User: The target is the PRD domain of Staphylococcus epidermidis GlcT: DISVINKLINKSITIIETDLQHSIDKQTIQYQRFIRHIQFLIYRLTKGEYLEAQENFISMIKTMYPRSFNTAYKILKMIQREFSVYVYEAEIVYLTLHINHFEVQISSE

The starting nanobody is: QLQLVESGGGLVQAGGSMRLSCAASRNTDFFILGWHRQAPGKQRELVAKILDGLTAYADSVKGRFTISRDNTKNTVYLQMNSLKVEDTAVYYCAAQDPDNLPPYWGQGTQVTVSS

Backbone model:
């Protein structure tokens, strides 16, 4: 349902903006990549498809980008609550990277 | 559709070095890129993988092999140093797009390490 997808996207952006204490520029390629990733994440969940587990990357990315990881975790938990599924594995790696790219973009302005 | 083309394999003496290349037909940002190998009579195994700046290696190659990428050329590399006879295998490039399953595979390149 498109209205559910839009609701999840809006909640995800709110979580990110709250944690970064900064608005996200919605006219950037980083924003469009993130929105598309969320859409595909939701579609994977509805079809019962899951990305291959990346346990070694999960520990590395948590250490390397702890703030972005925490923000990614909040988003994942919000999505899991809405769909009643567990999605912690490889999805958190990609979400963390996307959020880190927002942080880097903001810092370079 | 993504195409992956490996190159750089061949014959090398034990203790030698070799660099494998894998050219992707388009941008692979946020893909997990990797090298796998299959020795005769053995199952395909992960050798090394890279995602953004994160790297991971099989225990058997740590300290000897280095995975890297050049985003301007859509190319991933495997630098193989201190080669051993047991490194002899067909080496395959793989790319995992988080937005498309399953992973993409190259055709493979033979690496033969002679004593």
């Amino acid at each position: 349902d498109i209205s559910v997808i839009n609701k999840l996207i809006n909640k995800s952006i709110t979580i990110i903006e709250t944690d970064l204490q900064h608005s996200i520029d919605k006219q950037t390629i980083q924003y469009q990549r993130f929105i598309r990733h969320i859409q595909f994440l939701i579609y994977r969940l509805t079809k019962g498809e899951y990305l291959e587990a990346q346990e070694n990357f999960i520990s590395m990315i948590k250490t390397m980008y702890p703030r972005s990881f925490n923000t990614a975790y909040k988003i994942l938990k919000m999505i899991q609550r809405e769909f009643s599924v567990y999605v912690y594995e490889a999805e958190i790696v990609y979400l963390t990277l996307h959020i880190n790219h927002f942080e880097v973009q903001i810092s370079s302005e | 559709q993504l195409q992956l083309v490996e190159s750089g394999g061949g014959l090398v003496q034990a203790g030698g070095s070799m660099r494998l290349s894998c050219a992707a037909s388009r941008n692979t940002d946020f893909f997990i890129l990797g090298w796998h190998r299959q020795a005769p009579g053995k199952q395909r195994e992960l050798v090394a993988k890279i995602l953004d700046g994160l790297t991971a290696y099989a225990d058997s190659v740590k300290g000897r092999f280095t995975i890297s990428r050049d985003n301007t050329k859509n190319t991933v590399y495997l630098q193989m140093n201190s080669l051993k006879v047991e490194d002899t295998a067909v080496y395959y490039c793989a790319a995992q797009d988080p937005d498309n399953l399953p992973p993409y595979w190259g055709q493979g390149t033979q690496v033969t390490v002679s004593s």

How does it sit on the target?

Reply: With each chain numbered sequentially, not by an antibody scheme, the binder's Ile32, Lys49, Leu51 and Leu54 gather around target Phe57 on a mostly helical surface. Binder Phe30 lies against target Leu97, His98 and His101, while binder Asp29 and Asp99 form salt bridges with target Arg33 and Arg44, respectively. All structures and outcomes here are computed, not measured.

User: Are Asp29→Trp and Lys49→Trp together beneficial for engaging the target?

Reply: No, they are predicted to be highly detrimental. They remove the salt bridge to target Arg33 and the lysine's hydrogen bonds to target Gln54 and Asn56. The variant cannot be placed reliably, and neither replacement can be blamed alone. The start remains the baseline, the best design so far.

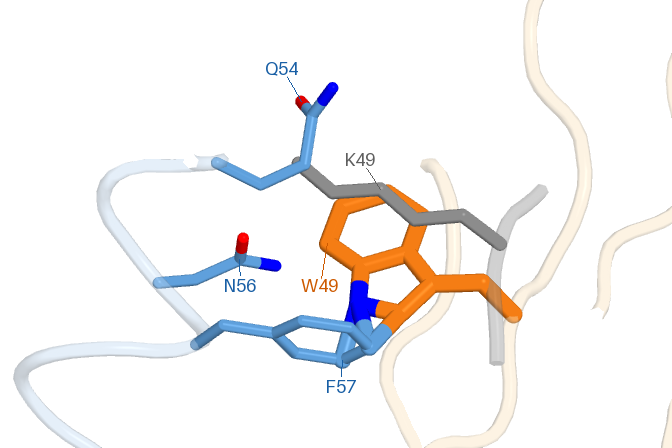
Lys49→Trp beside target Gln54, Asn56 and Phe57, with the old side chain gray, the new one orange and target residues blue. The close-ups each come from a single predicted structure, whose polar contacts are dashed; only those that persist from model to model count as bonds in the text.

User: Does the binder's Leu51→Lys variant bind more tightly than the baseline?

Reply: No, it is predicted to bind far less tightly and is dropped. This CDR2 leucine nestles against target Phe57, Tyr94 and Leu97. Lysine yields no dependable pose, plausibly because burying a charge in that hydrophobic patch is costly.

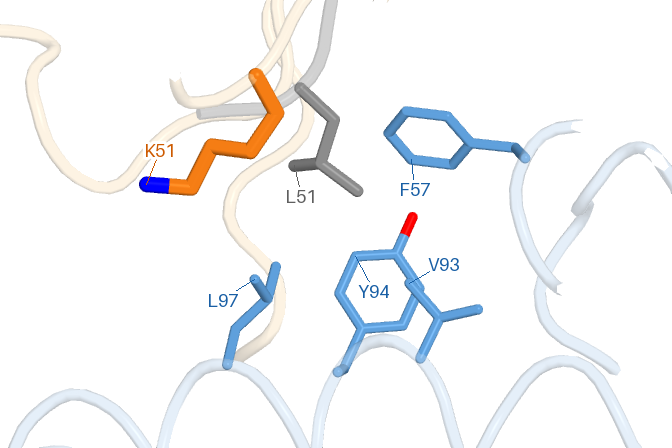
Leu51→Lys with target Phe57, Val93, Tyr94 and Leu97.

User: Characterise the outcome of Lys49→Phe.

Reply: Predicted binding is severely impaired, so lysine stays. The new placement is uncertain, but phenylalanine cannot supply the hydrogen bonds to target Gln54 and Asn56. Both aromatic replacements here accompany large losses, suggesting that a slender, polar side chain fits better.

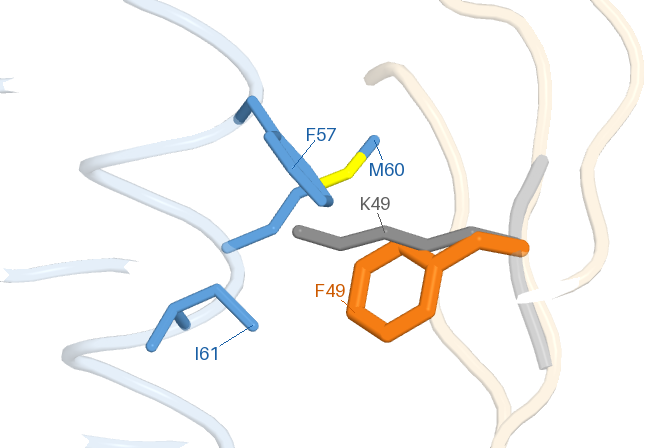
Lys49→Phe near target Phe57, Met60 and Ile61, with the old binder laid onto the new pose.

User: Assess whether Phe30→Tyr with Ala56→Ile damages binding.

Reply: It does; predicted binding suffers slightly, and neither is kept. In CDR1, Tyr30 reaches target Arg33 and hydrogen-bonds to His101, but leaves Leu97. In CDR2, Ile56 rests against target Asn56 and Phe57, which alanine only grazes. Binder Leu54 also loses target Met64. The lost hydrophobic contacts may outweigh the gains, though the replacements' effects cannot be separated.

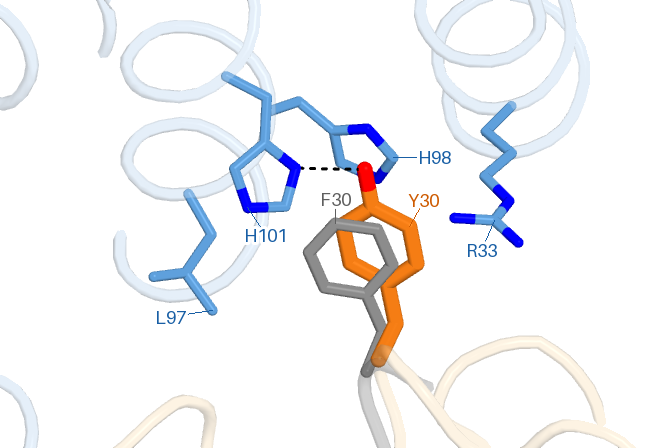
Phe30→Tyr with target Arg33, Leu97, His98 and His101.

User: Classify Ala56→Asn as affinity-enhancing, affinity-reducing or neutral.

Reply: Neutral in the prediction, so alanine stays. The new asparagine makes fuller contact with the target's Asn56, and binder Asp99 gains polar links to target Arg36 and His37, without a net benefit.

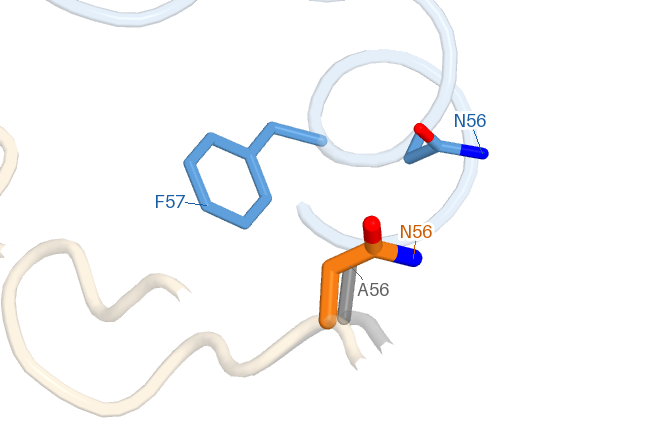
Binder Ala56→Asn beside target Asn56 and Phe57.

User: How does the binder's Leu101→His alter the interaction?

Reply: It leaves the predicted strength essentially unaltered and is not adopted. This CDR3 leucine only brushes target Tyr50, and histidine finds no lasting partner. Binder Pro98 and Asp99 lose their polar links to target Arg44, perhaps offset by new packing elsewhere.

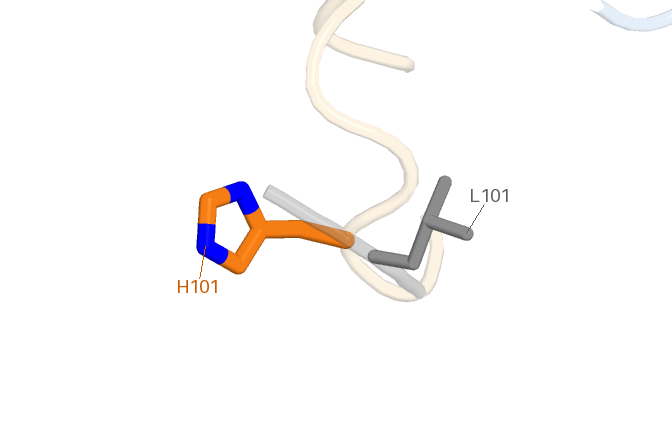
Binder Leu101→His, with the old binder laid onto the new pose.

User: Can Pro98→Trp be regarded as beneficial?

Reply: No, it is predicted to be inconsequential, so proline stays. Proline touches target Leu51 and Tyr94, and its backbone hydrogen-bonds to Arg44. Tryptophan instead spans target Tyr94, Leu97, His98 and His101. Salt bridges rearrange, while binder Phe30 loses target Leu97 and binder Ile32 loses target Phe57, so the large ring seems merely to trade contacts.

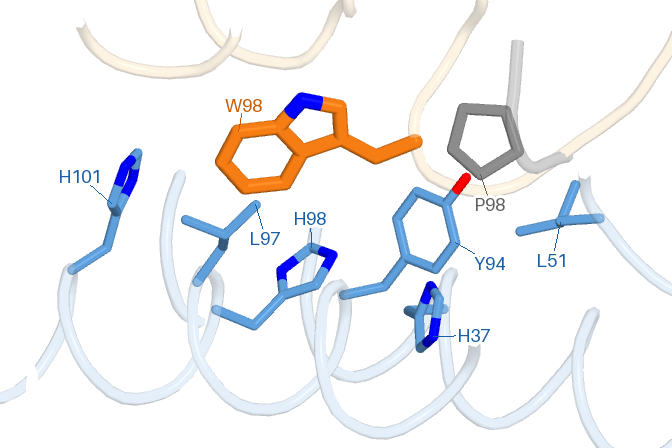
Pro98→Trp with target Leu51, Tyr94, Leu97, His98 and His101.

User: Does the Leu101→Ile variant bind more tightly than the baseline?

Reply: No, about as tightly in the model, and leucine is retained. Isoleucine exchanges a glancing contact with target Tyr50 for packing against Arg44 and Glu49. However, binder Asp99 shifts its salt bridge from target Arg44 to Arg36, and some hydrophobic packing elsewhere disappears, apparently another even trade.

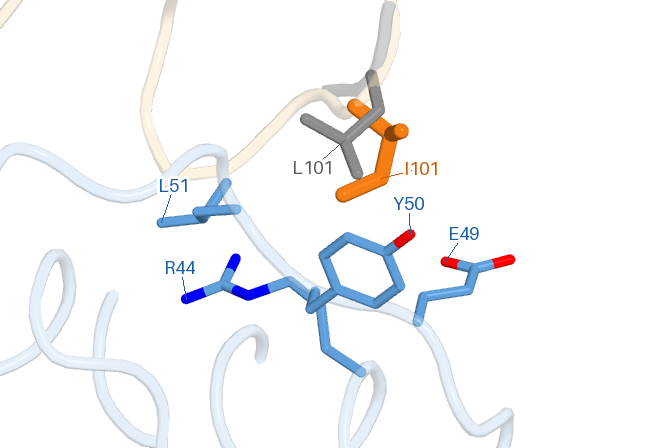
Leu101→Ile with target Arg44, Glu49, Tyr50 and Leu51.

User: Characterise the outcome of Leu54→Val.

Reply: Predicted binding is greatly impaired, so leucine stays. Valine still touches target Met60, Ile61 and Met64 but no longer reaches Phe57. Binder Leu51 also loses target Tyr94, and binder Phe30 loses target Leu97. The shorter, beta-branched side chain may unsettle the whole hydrophobic cluster, despite new hydrogen bonds elsewhere.

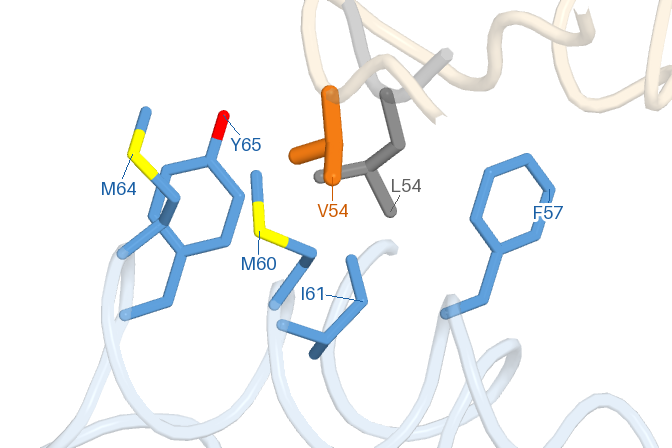
Leu54→Val with target Phe57, Met60, Ile61 and Met64.

User: Assess whether Ala56→Asp with Asp99→Tyr damages binding.

Reply: It doesn't; predicted binding improves, and both enter the baseline. Asp56 hydrogen-bonds to target Asn56, which alanine hardly reaches. In CDR3, Tyr99 gives up the salt bridge to target Arg44 but lies against Arg36 as well as Phe40, both suitable partners for an aromatic ring. This step does not isolate either contribution.

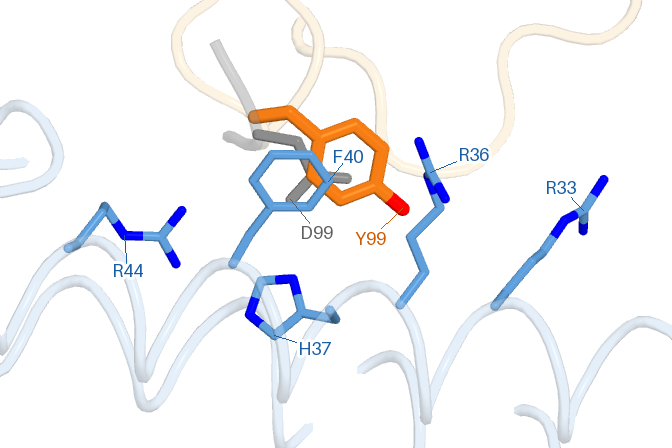
Asp99→Tyr with target Arg36, Phe40 and Arg44.

User: How would you classify the effect of Asp52→Glu on affinity?

Reply: It is predicted to be affinity-enhancing and is carried forward. This CDR2 residue keeps its contact with target Leu97 and adds a hydrogen bond to target His101, probably because the extra methylene extends the carboxylate's reach.

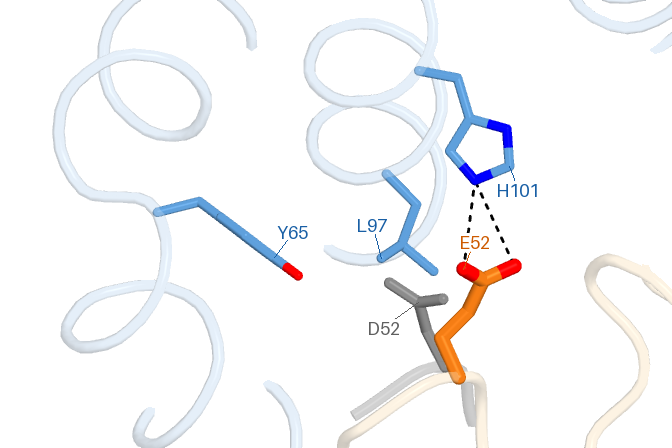
Asp52→Glu with target Tyr65, Leu97 and His101.

User: State how Gly53→Arg alters the interaction.

Reply: The modelled interaction is slightly enhanced, and arginine joins the baseline. Glycine only skims target Met60 and Met64, whereas arginine leans on Met64. No salt bridge appears, so its long aliphatic stem may matter more than its charge.

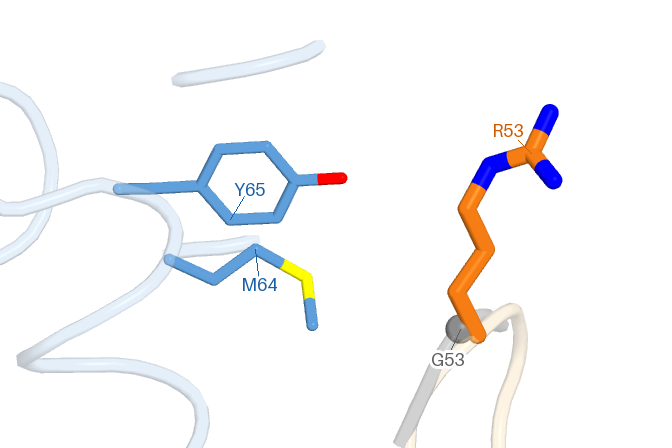
Gly53→Arg with target Met64 and Tyr65.

User: Are Phe30→Leu and Tyr99→Trp together beneficial?

Reply: No, the pair is predicted to be inconsequential, and the baseline stands. Leu30 keeps target Leu97 and His101 but loses Arg33, Tyr94 and His98. Trp99 meets target Arg36 and Phe40 just as tyrosine does. The contacts do not explain why the lost packing costs so little.

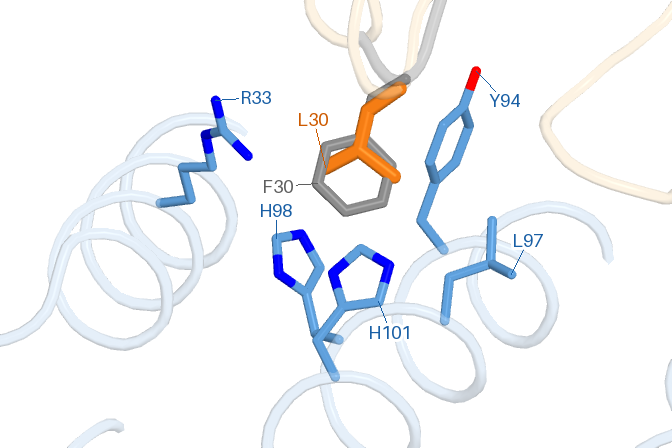
Phe30→Leu with target Arg33, Tyr94, Leu97, His98 and His101.

User: Does the binder's Glu52→Asp variant bind more tightly than the baseline?

Reply: No, it is expected to bind about as tightly, so glutamate stays. Aspartate still touches target Leu97 and hydrogen-bonds to Tyr65 instead of His101. That alternative bond may compensate, so glutamate's earlier advantage seems to depend on its surroundings, which now include binder Arg53.

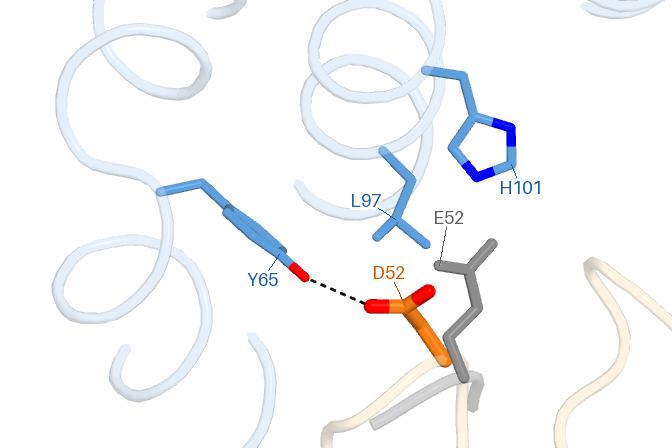
Glu52→Asp with target Tyr65, Leu97 and His101.

User: Which design is best overall?

Reply: The one carrying Asp52→Glu, Gly53→Arg, Ala56→Asp and Asp99→Tyr. It has a confidently modelled interface and far better predicted binding than the start.

Its sequence is: QLQLVESGGGLVQAGGSMRLSCAASRNTDFFILGWHRQAPGKQRELVAKILERLTDYADSVKGRFTISRDNTKNTVYLQMNSLKVEDTAVYYCAAQDPYNLPPYWGQGTQVTVSS

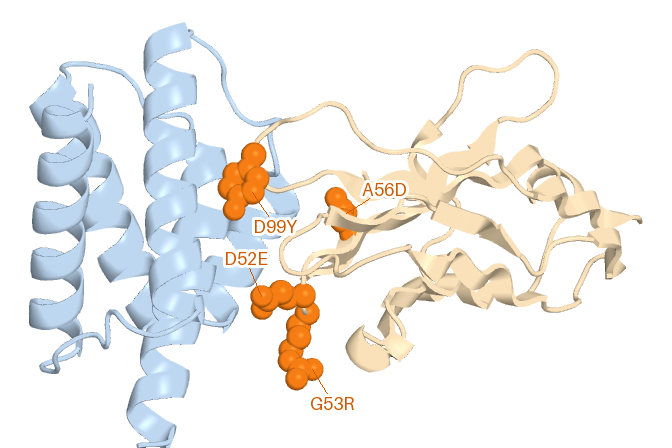
The final complex, with the target pale blue, the binder pale orange and side chains that differ from the start as orange spheres.

User: What does this target want from a binder?

Reply: The predictions favor a hydrophobic core, with binder Leu51 and Leu54 covering the patch around target Phe57, and binder Lys49 hydrogen-bonding to target Gln54 alongside. Binder position 30 suits a hydrophobic residue against target Leu97 and His101.

Around that core, they favor an acidic hydrogen-bond acceptor at binder position 52, arginine modestly at 53, and Asp56 combined with an aromatic residue at 99 that faces target Arg36 and Phe40. The replacements tried at binder positions 98 and 101 offer no gain. The changes to avoid in the binder are a positive charge at 51, shortening 54 to valine and an aromatic ring at 49.